Q: Which surface of the target, a SAV-6107-like HEPN domain-containing protein from Corynebacterium, does this 63-residue minibinder cover?

The target sequence is: MNTVVSATTRFARRPQIKHIQMISRASVLLRDASWAYRAGNYSDAVEFSYQAALRTAGAYVAASPIAKRKRLPRSAWDQLSLVDGAGKGWARQFARFSQLRSRLLTGLEVDFEPVDALRLLNLSEQFLDFVESVGLETTVAA

The starting binder is: MKVTKAEFEEFFELKEILAENGGKDPRKLERYKELQDKIFASGLPYSDLRRYRRAWRRRQARR

Computed backbone of the complex, before any changes:
Amino acid sequence: MNTVVSATTRFARRPQIKHIQMISRASVLLRDASWAYRAGNYSDAVEFSYQAALRTAGAYVAASPIAKRKRLPRSAWDQLSLVDGAGKGWARQFARFSQLRSRLLTGLEVDFEPVDALRLLNLSEQFLDFVESVGLETTVAA
Amino acid sequence: MKVTKAEFEEFFELKEILAENGGKDPRKLERYKELQDKIFASGLPYSDLRRYRRAWRRRQARR
Repeated sequence: MNTVVSATTRFARRPQIKHIQMISRASVLLRDASWAYRAGNYSDAVEFSYQAALRTAGAYVAASPIAKRKRLPRSAWDQLSLVDGAGKGWARQFARFSQLRSRLLTGLEVDFEPVDALRLLNLSEQFLDFVESVGLETTVAA
Repeated sequence: MKVTKAEFEEFFELKEILAENGGKDPRKLERYKELQDKIFASGLPYSDLRRYRRAWRRRQARR
């Protein structure tokens, strides 16, 4: 009969608008990070890049089955690591920048090397591209 | 103020190089900033720049 088709169609639904909004916000943050880096504002470049990565992680988690769990870890990186092997790999890379951001936020006098700002910016862009390409692959079947 | 395909590819390649070497090549850093200025002045939305970067990366992976 036609019940299999109906159930498959119902199961294929995803919250595309929320995912698109998170991706859009991450993109704006990375644009601002790029300008901050250009201007020599490396602390802003780090913060905007890190915030973009957090939004990107949120988008990836929200599209995954773990978003429906009753309890999730507080850390965005711990949540991301639960999604799949790719998520674990990304979370591991961004966890290293947690300490850099924490030192920035506490006002410690840290010489931010331009390399650290550019590395985080580049990594955050790669992560956003990854998450968007996965979403495009599942939705661009037409 | 048209940005050429070659200029986009140079921009993407420079970012990867500079991220790896910490921006310690001042000539490459200066060129990267010049291309960034040209791309931003062109009015290209950042989402389109990301789309071009993804296409470029896919071409690199095919090789």

A: The site is a mostly helical face, formed by target residues from I23 to Y42 and from V115 to L136. Nothing here is measured in a lab; every structure and outcome is computed. Each round mutates the baseline, the best binder so far, and is compared with it.

Q: Is A19I with D37H predicted to bind less well than the starting design?

A: No, better binding is predicted, and the pair becomes the baseline. The start has no reliable placement on the target. Now I19, in the binder's first helix, packs against target L118, R119 and N122, with a backbone hydrogen bond to R119. H37, in the second helix, rests on target R38. Isoleucine offers more greasy surface than alanine, but neither mutation can be credited alone.

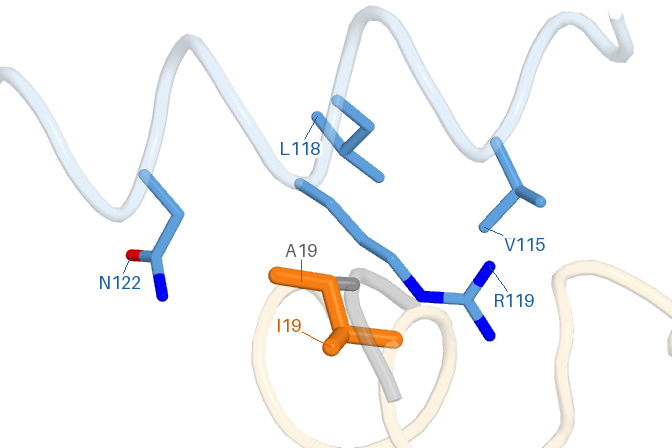
A19I beside target V115, L118, R119 and N122, with the old side chain gray, the new one orange and target residues blue. Here and below, any dashes link polar atoms that lie close in one sampled model; the description keeps to bonds found in a majority of the models.

Q: Can I order L18M with R50K without expecting to lose binding?

A: No, predicted binding drops sharply. Binder L18 only grazes target V115 and L118, whereas R50, in the third helix, packs on target L128 and forms salt bridges with D129 and E132. The variant has no dependable pose. Lysine keeps the charge but lacks arginine's broad hydrogen-bonding tip, which may matter, though L18M could also be responsible.

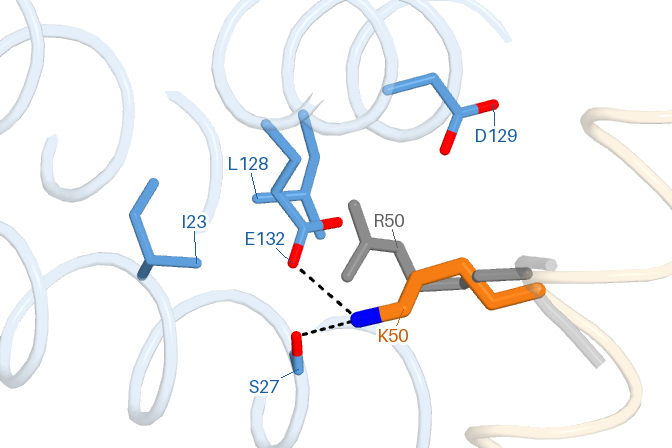
R50K with target I23, S27, L128, D129 and E132.

Q: How does R50H alone compare with the baseline?

A: It probably underperforms, and the baseline stays. Again the binder cannot be placed with confidence. Histidine is shorter and mostly uncharged, so it is presumably a poor partner for target D129 and E132.

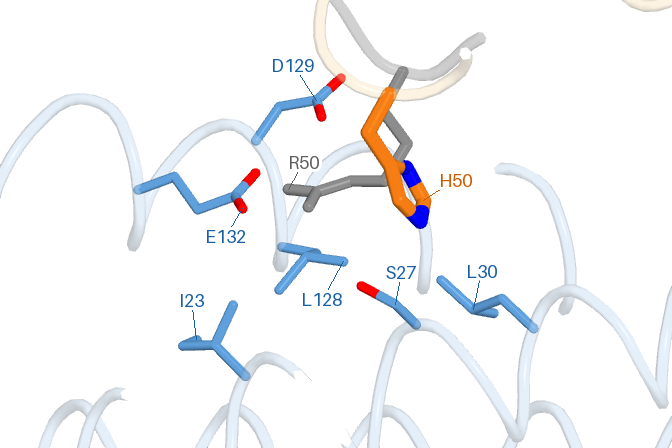
R50H with target I23, S27, L30, L128, D129 and E132.

Q: Is F40L predicted to enhance binding?

A: Yes, greatly, and it joins the baseline. Both side chains pack from the second helix onto target S34 and W35, but contacts shift elsewhere. Binder K15 gains a hydrogen bond to target N122, binder R50 trades packing on L128 for D129 and E132, and binder Y46 loses its contacts with R31 and E125. The smaller leucine may let the helices settle more comfortably.

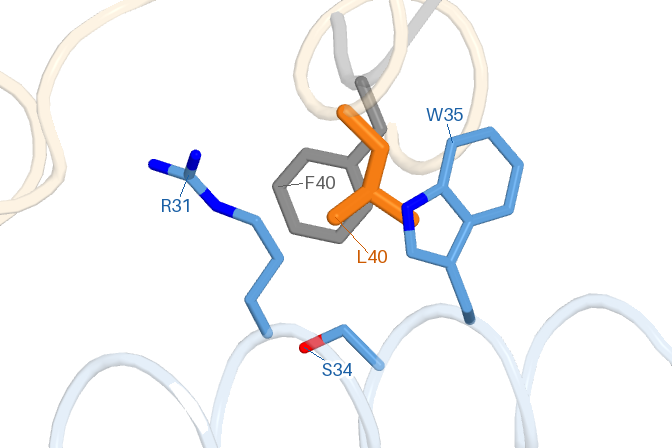
F40L with target R31, S34 and W35.

Q: Does Q36R make this a weaker binder in the predictions?

A: Yes, far weaker, with no trustworthy pose. Q36, in the second helix, lightly touches target S34, Y37, R38 and L121. Arginine may be too long for that space, and its charge would lie near target R38.

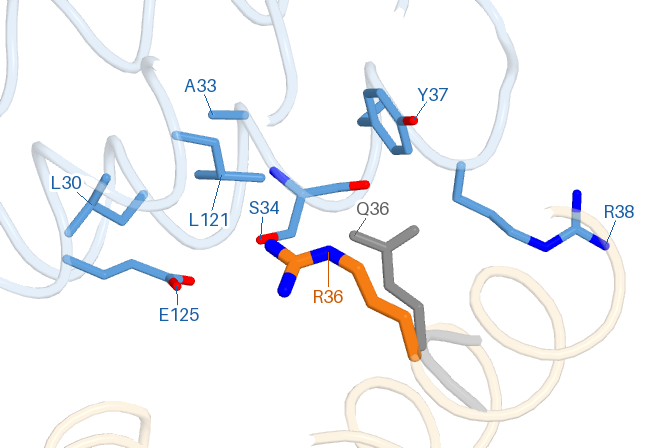
Q36R laid onto the earlier design's pose, with target residues including S34, Y37, R38 and L121.

Q: Is R57P expected to raise affinity, reduce it or leave it alone?

A: It is expected to reduce it severely. R57 only brushes target Q126 and D129, yet the proline variant has no convincing placement. Proline cannot donate a backbone hydrogen bond and may distort the third helix, besides removing a positive charge near D129.

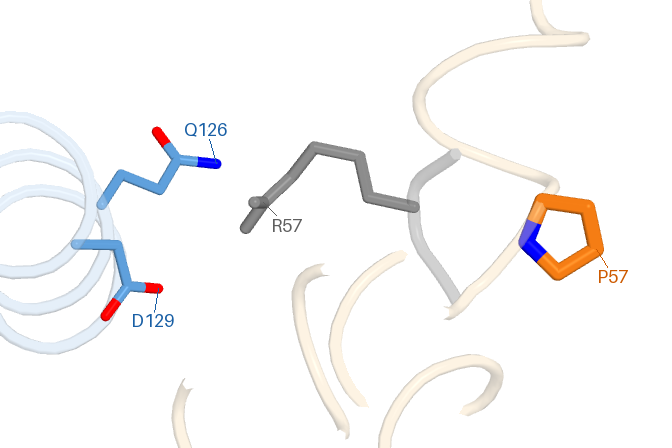
R57P laid onto the earlier design's pose, with target Q126 and D129.

Q: Is I19F expected to bind less well than the baseline?

A: Yes, much weaker binding is predicted. I19 sits against target L118, R119 and N122, while the phenylalanine variant finds no reliable pose. The spot seems to suit a compact hydrophobic side chain, with too little room for a ring.

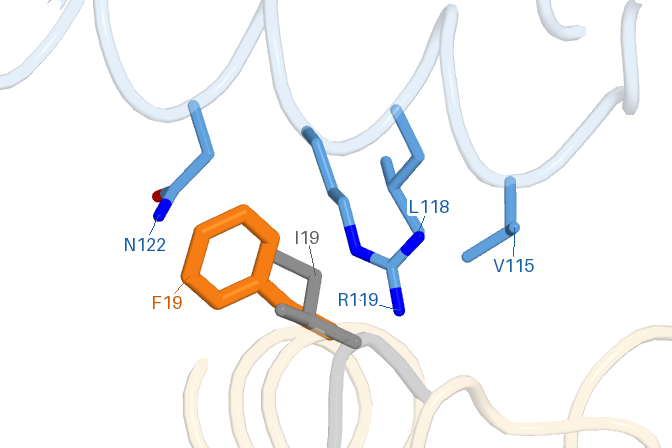
I19F laid onto the earlier design's pose, with target V115, L118, R119 and N122.

Q: Can I order L44I without expecting to lose binding?

A: Yes, predicted binding holds about steady, though the baseline keeps leucine. This binder loop residue hydrogen-bonds to target R31 through its backbone in both versions, which may be why a similar side chain is tolerated. Binder R54 also gains packing on target D129, without evident benefit.

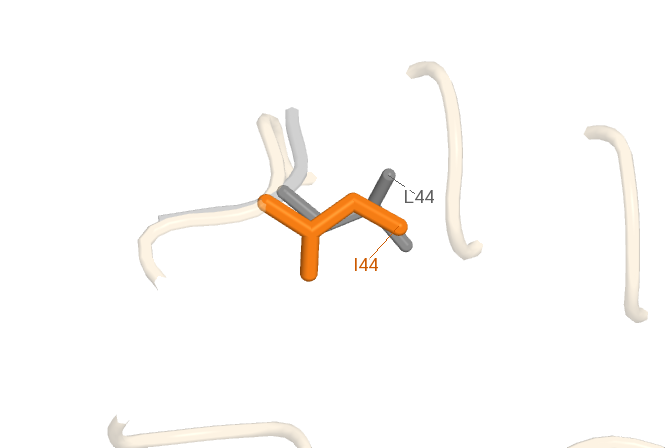
Close-up of L44I, with no target residue near enough to be drawn.

Q: How does K15V compare with the baseline?

A: It probably underperforms by a wide margin. From the first helix, K15 packs on target L118 and N122, hydrogen-bonds to N122 and forms a salt bridge with E125. Valine keeps only the packing on N122. Binder L18 and Y46 pick up contacts, but these apparently cannot replace lysine's reach and charge.

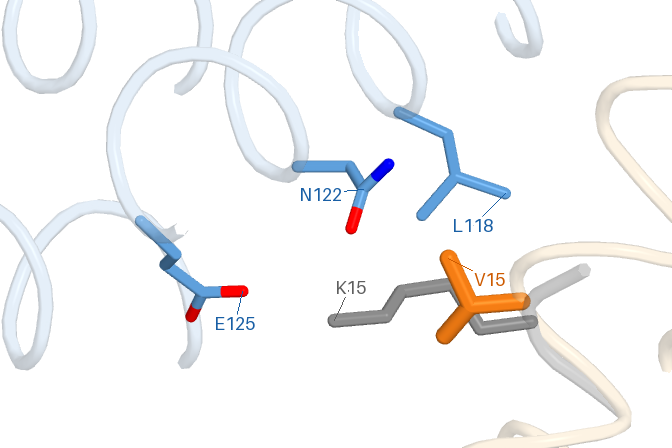
K15V with target L118, N122 and E125.

Q: Is Y32V predicted to enhance binding?

A: No, it is predicted to reduce binding heavily. The ring of Y32, in the second helix, lies against target Y37 and L118, whereas valine scarcely reaches Y37. Binder K15 also loses its hold on target N122. Valine is probably too small to cover this hydrophobic patch.

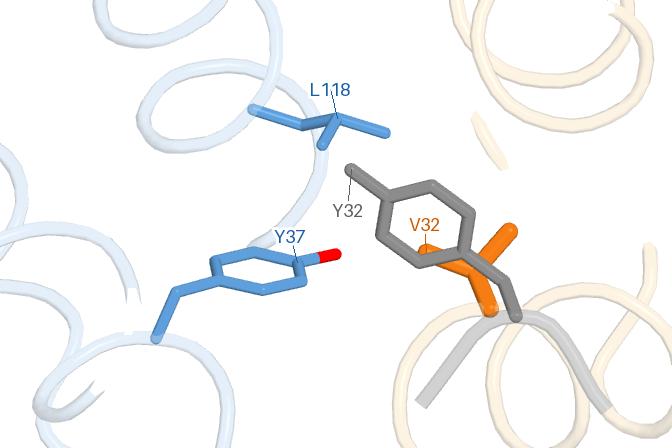
Y32V with target Y37 and L118.

Q: Does K33I make this a weaker binder in the predictions?

A: Yes, much weaker. K33, also in the second helix, packs on target Y37 and R38 and hydrogen-bonds to Y42, while its backbone bonds to R38. Isoleucine retains just the packing on R38, and binder H37 slips off target W35. The position seems to need a long side chain with a polar tip.

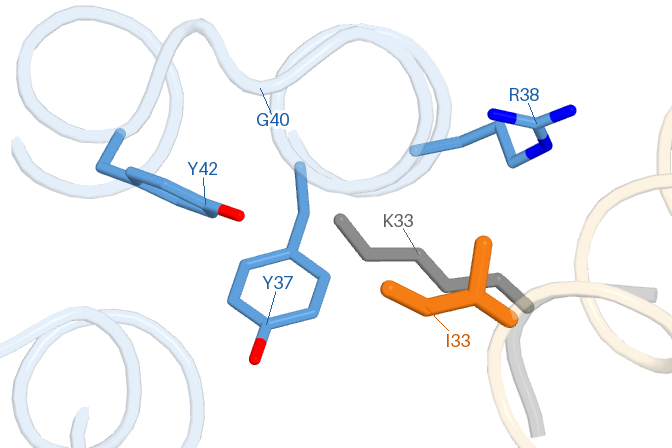
K33I with target Y37, R38, G40 and Y42.

Q: Is L40A expected to raise affinity, reduce it or leave it alone?

A: A large reduction is expected. Leucine covers target S34 and W35, but alanine contacts R38 instead. Binder K33 loses its packing on target Y37, and binder H37 leaves W35. Since phenylalanine also fares worse than leucine, a medium-sized hydrophobic side chain appears to fit best.

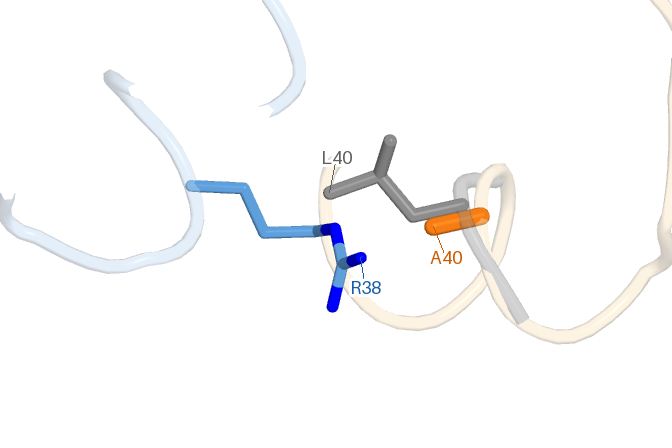
L40A with target R38, the old binder laid onto the new pose.

Q: Is Y32F expected to bind less well than the baseline?

A: No, better binding is expected, and F32 is carried forward. Phenylalanine packs on target Y37 and L118 just as tyrosine does. Binder R54 gains packing on target D129, but it also does so with the neutral L44I, so the contacts leave the gain unexplained. Perhaps the patch prefers a ring without a polar hydroxyl, provided the bulk that valine lacks is kept.

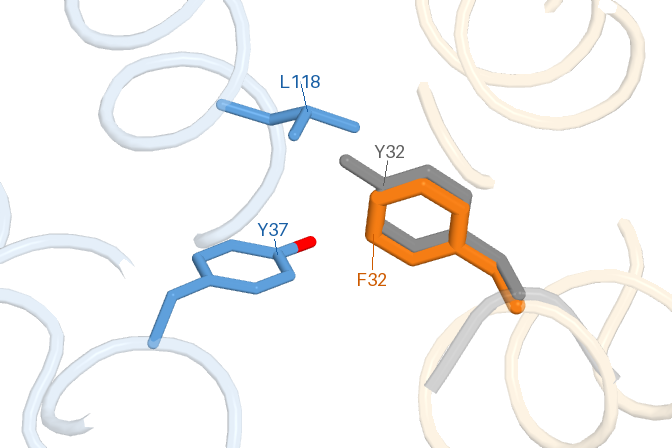
Y32F with target Y37 and L118.

Q: Can I order A41D without expecting to lose binding?

A: Yes, predicted binding is about the same, and the baseline keeps alanine. Either residue, in the second helix, merely skims target W35, so the added charge probably stays exposed to water.

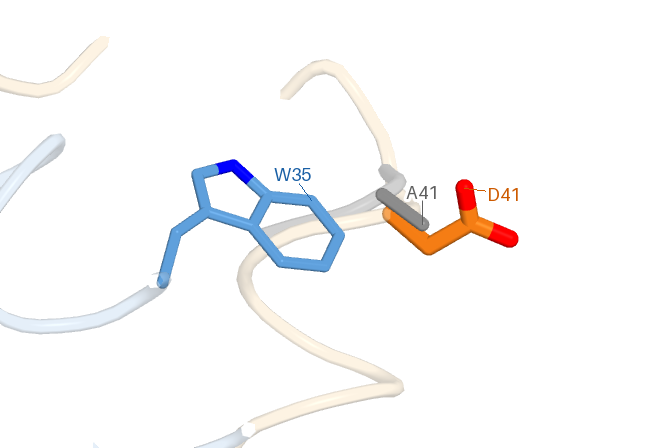
A41D with target W35.

Q: How does K15T compare with the baseline?

A: It probably underperforms. Threonine hardly touches target L118 and N122, and it loses both the hydrogen bond to N122 and the salt bridge with E125. Binder Y46 bonds to target E125 instead, while binder K33 and H37 lose some packing. As with valine, a short, uncharged side chain seems unable to do lysine's job.

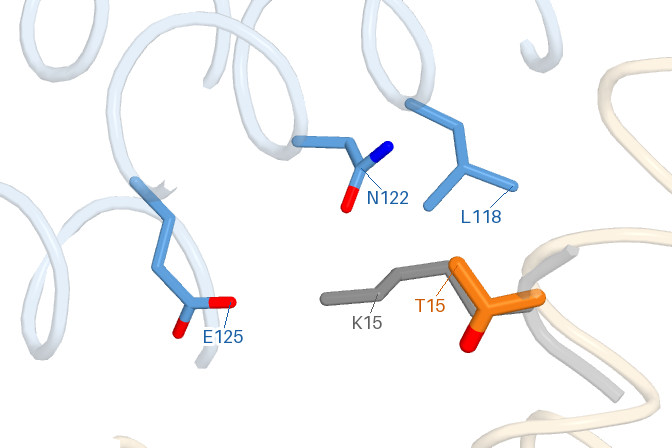
K15T with target L118, N122 and E125.

Q: Is L18F with R50E predicted to enhance binding?

A: No, predicted binding falls steeply, and no credible pose remains. L18 is marginal to the interface, but R50 here hydrogen-bonds to target S27, packs on D129 and E132, and forms a salt bridge with E132. Glutamate would face like charges. That repulsion is a plausible cause, although the bulkier F18 may contribute.

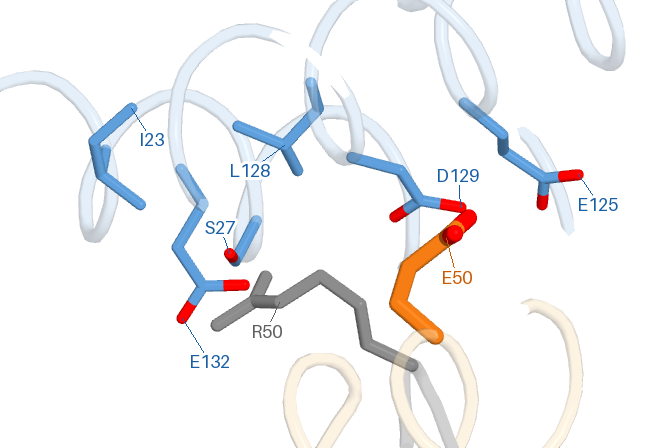
R50E laid onto the earlier design's pose, with target residues including S27, D129 and E132.

Q: Does K5Q with A41D make this a weaker binder in the predictions?

A: No, predicted binding is essentially unchanged, and neither mutation is kept. Position 5, in the first helix, makes no lasting target contact as lysine or glutamine, and position 41 still only skims target W35. Both appear peripheral.

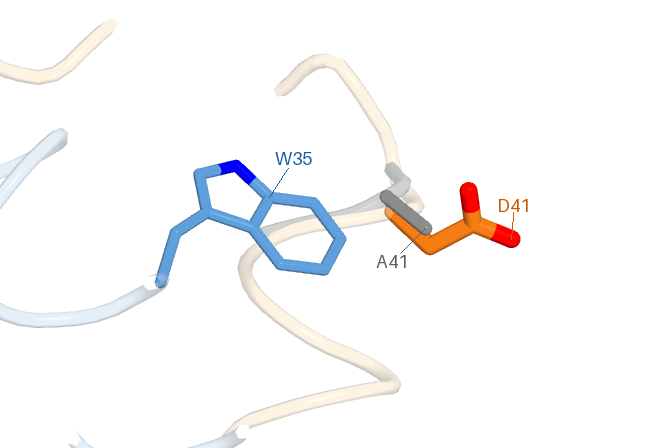
A41D with target W35.

Q: Which design comes out best overall?

A: The one carrying A19I, D37H, F40L and Y32F. It has a confidently modelled interface and is predicted to bind far better than the start.

Its sequence is: MKVTKAEFEEFFELKEILIENGGKDPRKLERFKELQHKILASGLPYSDLRRYRRAWRRRQARR

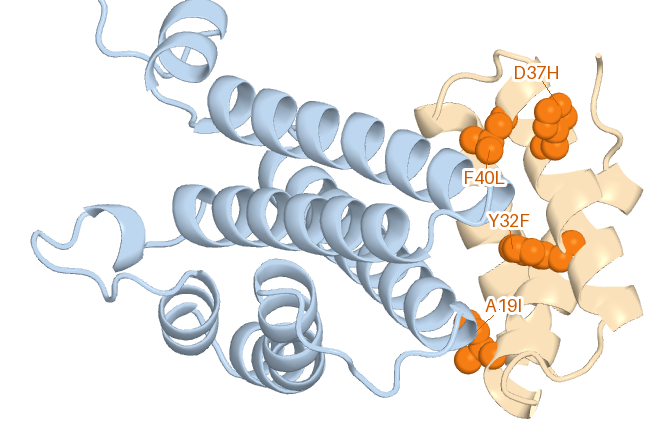
The whole final complex, with the target pale blue, the binder pale orange and side chains that differ from the start as orange spheres.

Q: What does this target want from a binder?

A: The predictions favor closely sized hydrophobic side chains: isoleucine at binder position 19 against target L118, R119 and N122, phenylalanine at 32 against Y37 and L118, and leucine at 40 against S34 and W35.

Around these, they favor long, positive side chains, with binder K15 reaching target N122 and E125, and binder K33 reaching Y42. Binder Q36 hydrogen-bonds to the backbone of target S34, and binder H37 packs on W35 and R38. On the third helix, R50, R53, R54 and R57 pair with the target's acidic strip of E125, D129 and E132, though R53 and R54 are untested by mutation.

Binder positions 5, 41 and 44 tolerate the mutations tried. The predictions argue against an aromatic ring at 19 or 40, small side chains at 32 or 40, short uncharged ones at 15 or 33, arginine at 36, proline at 57, and giving up the arginine at 50.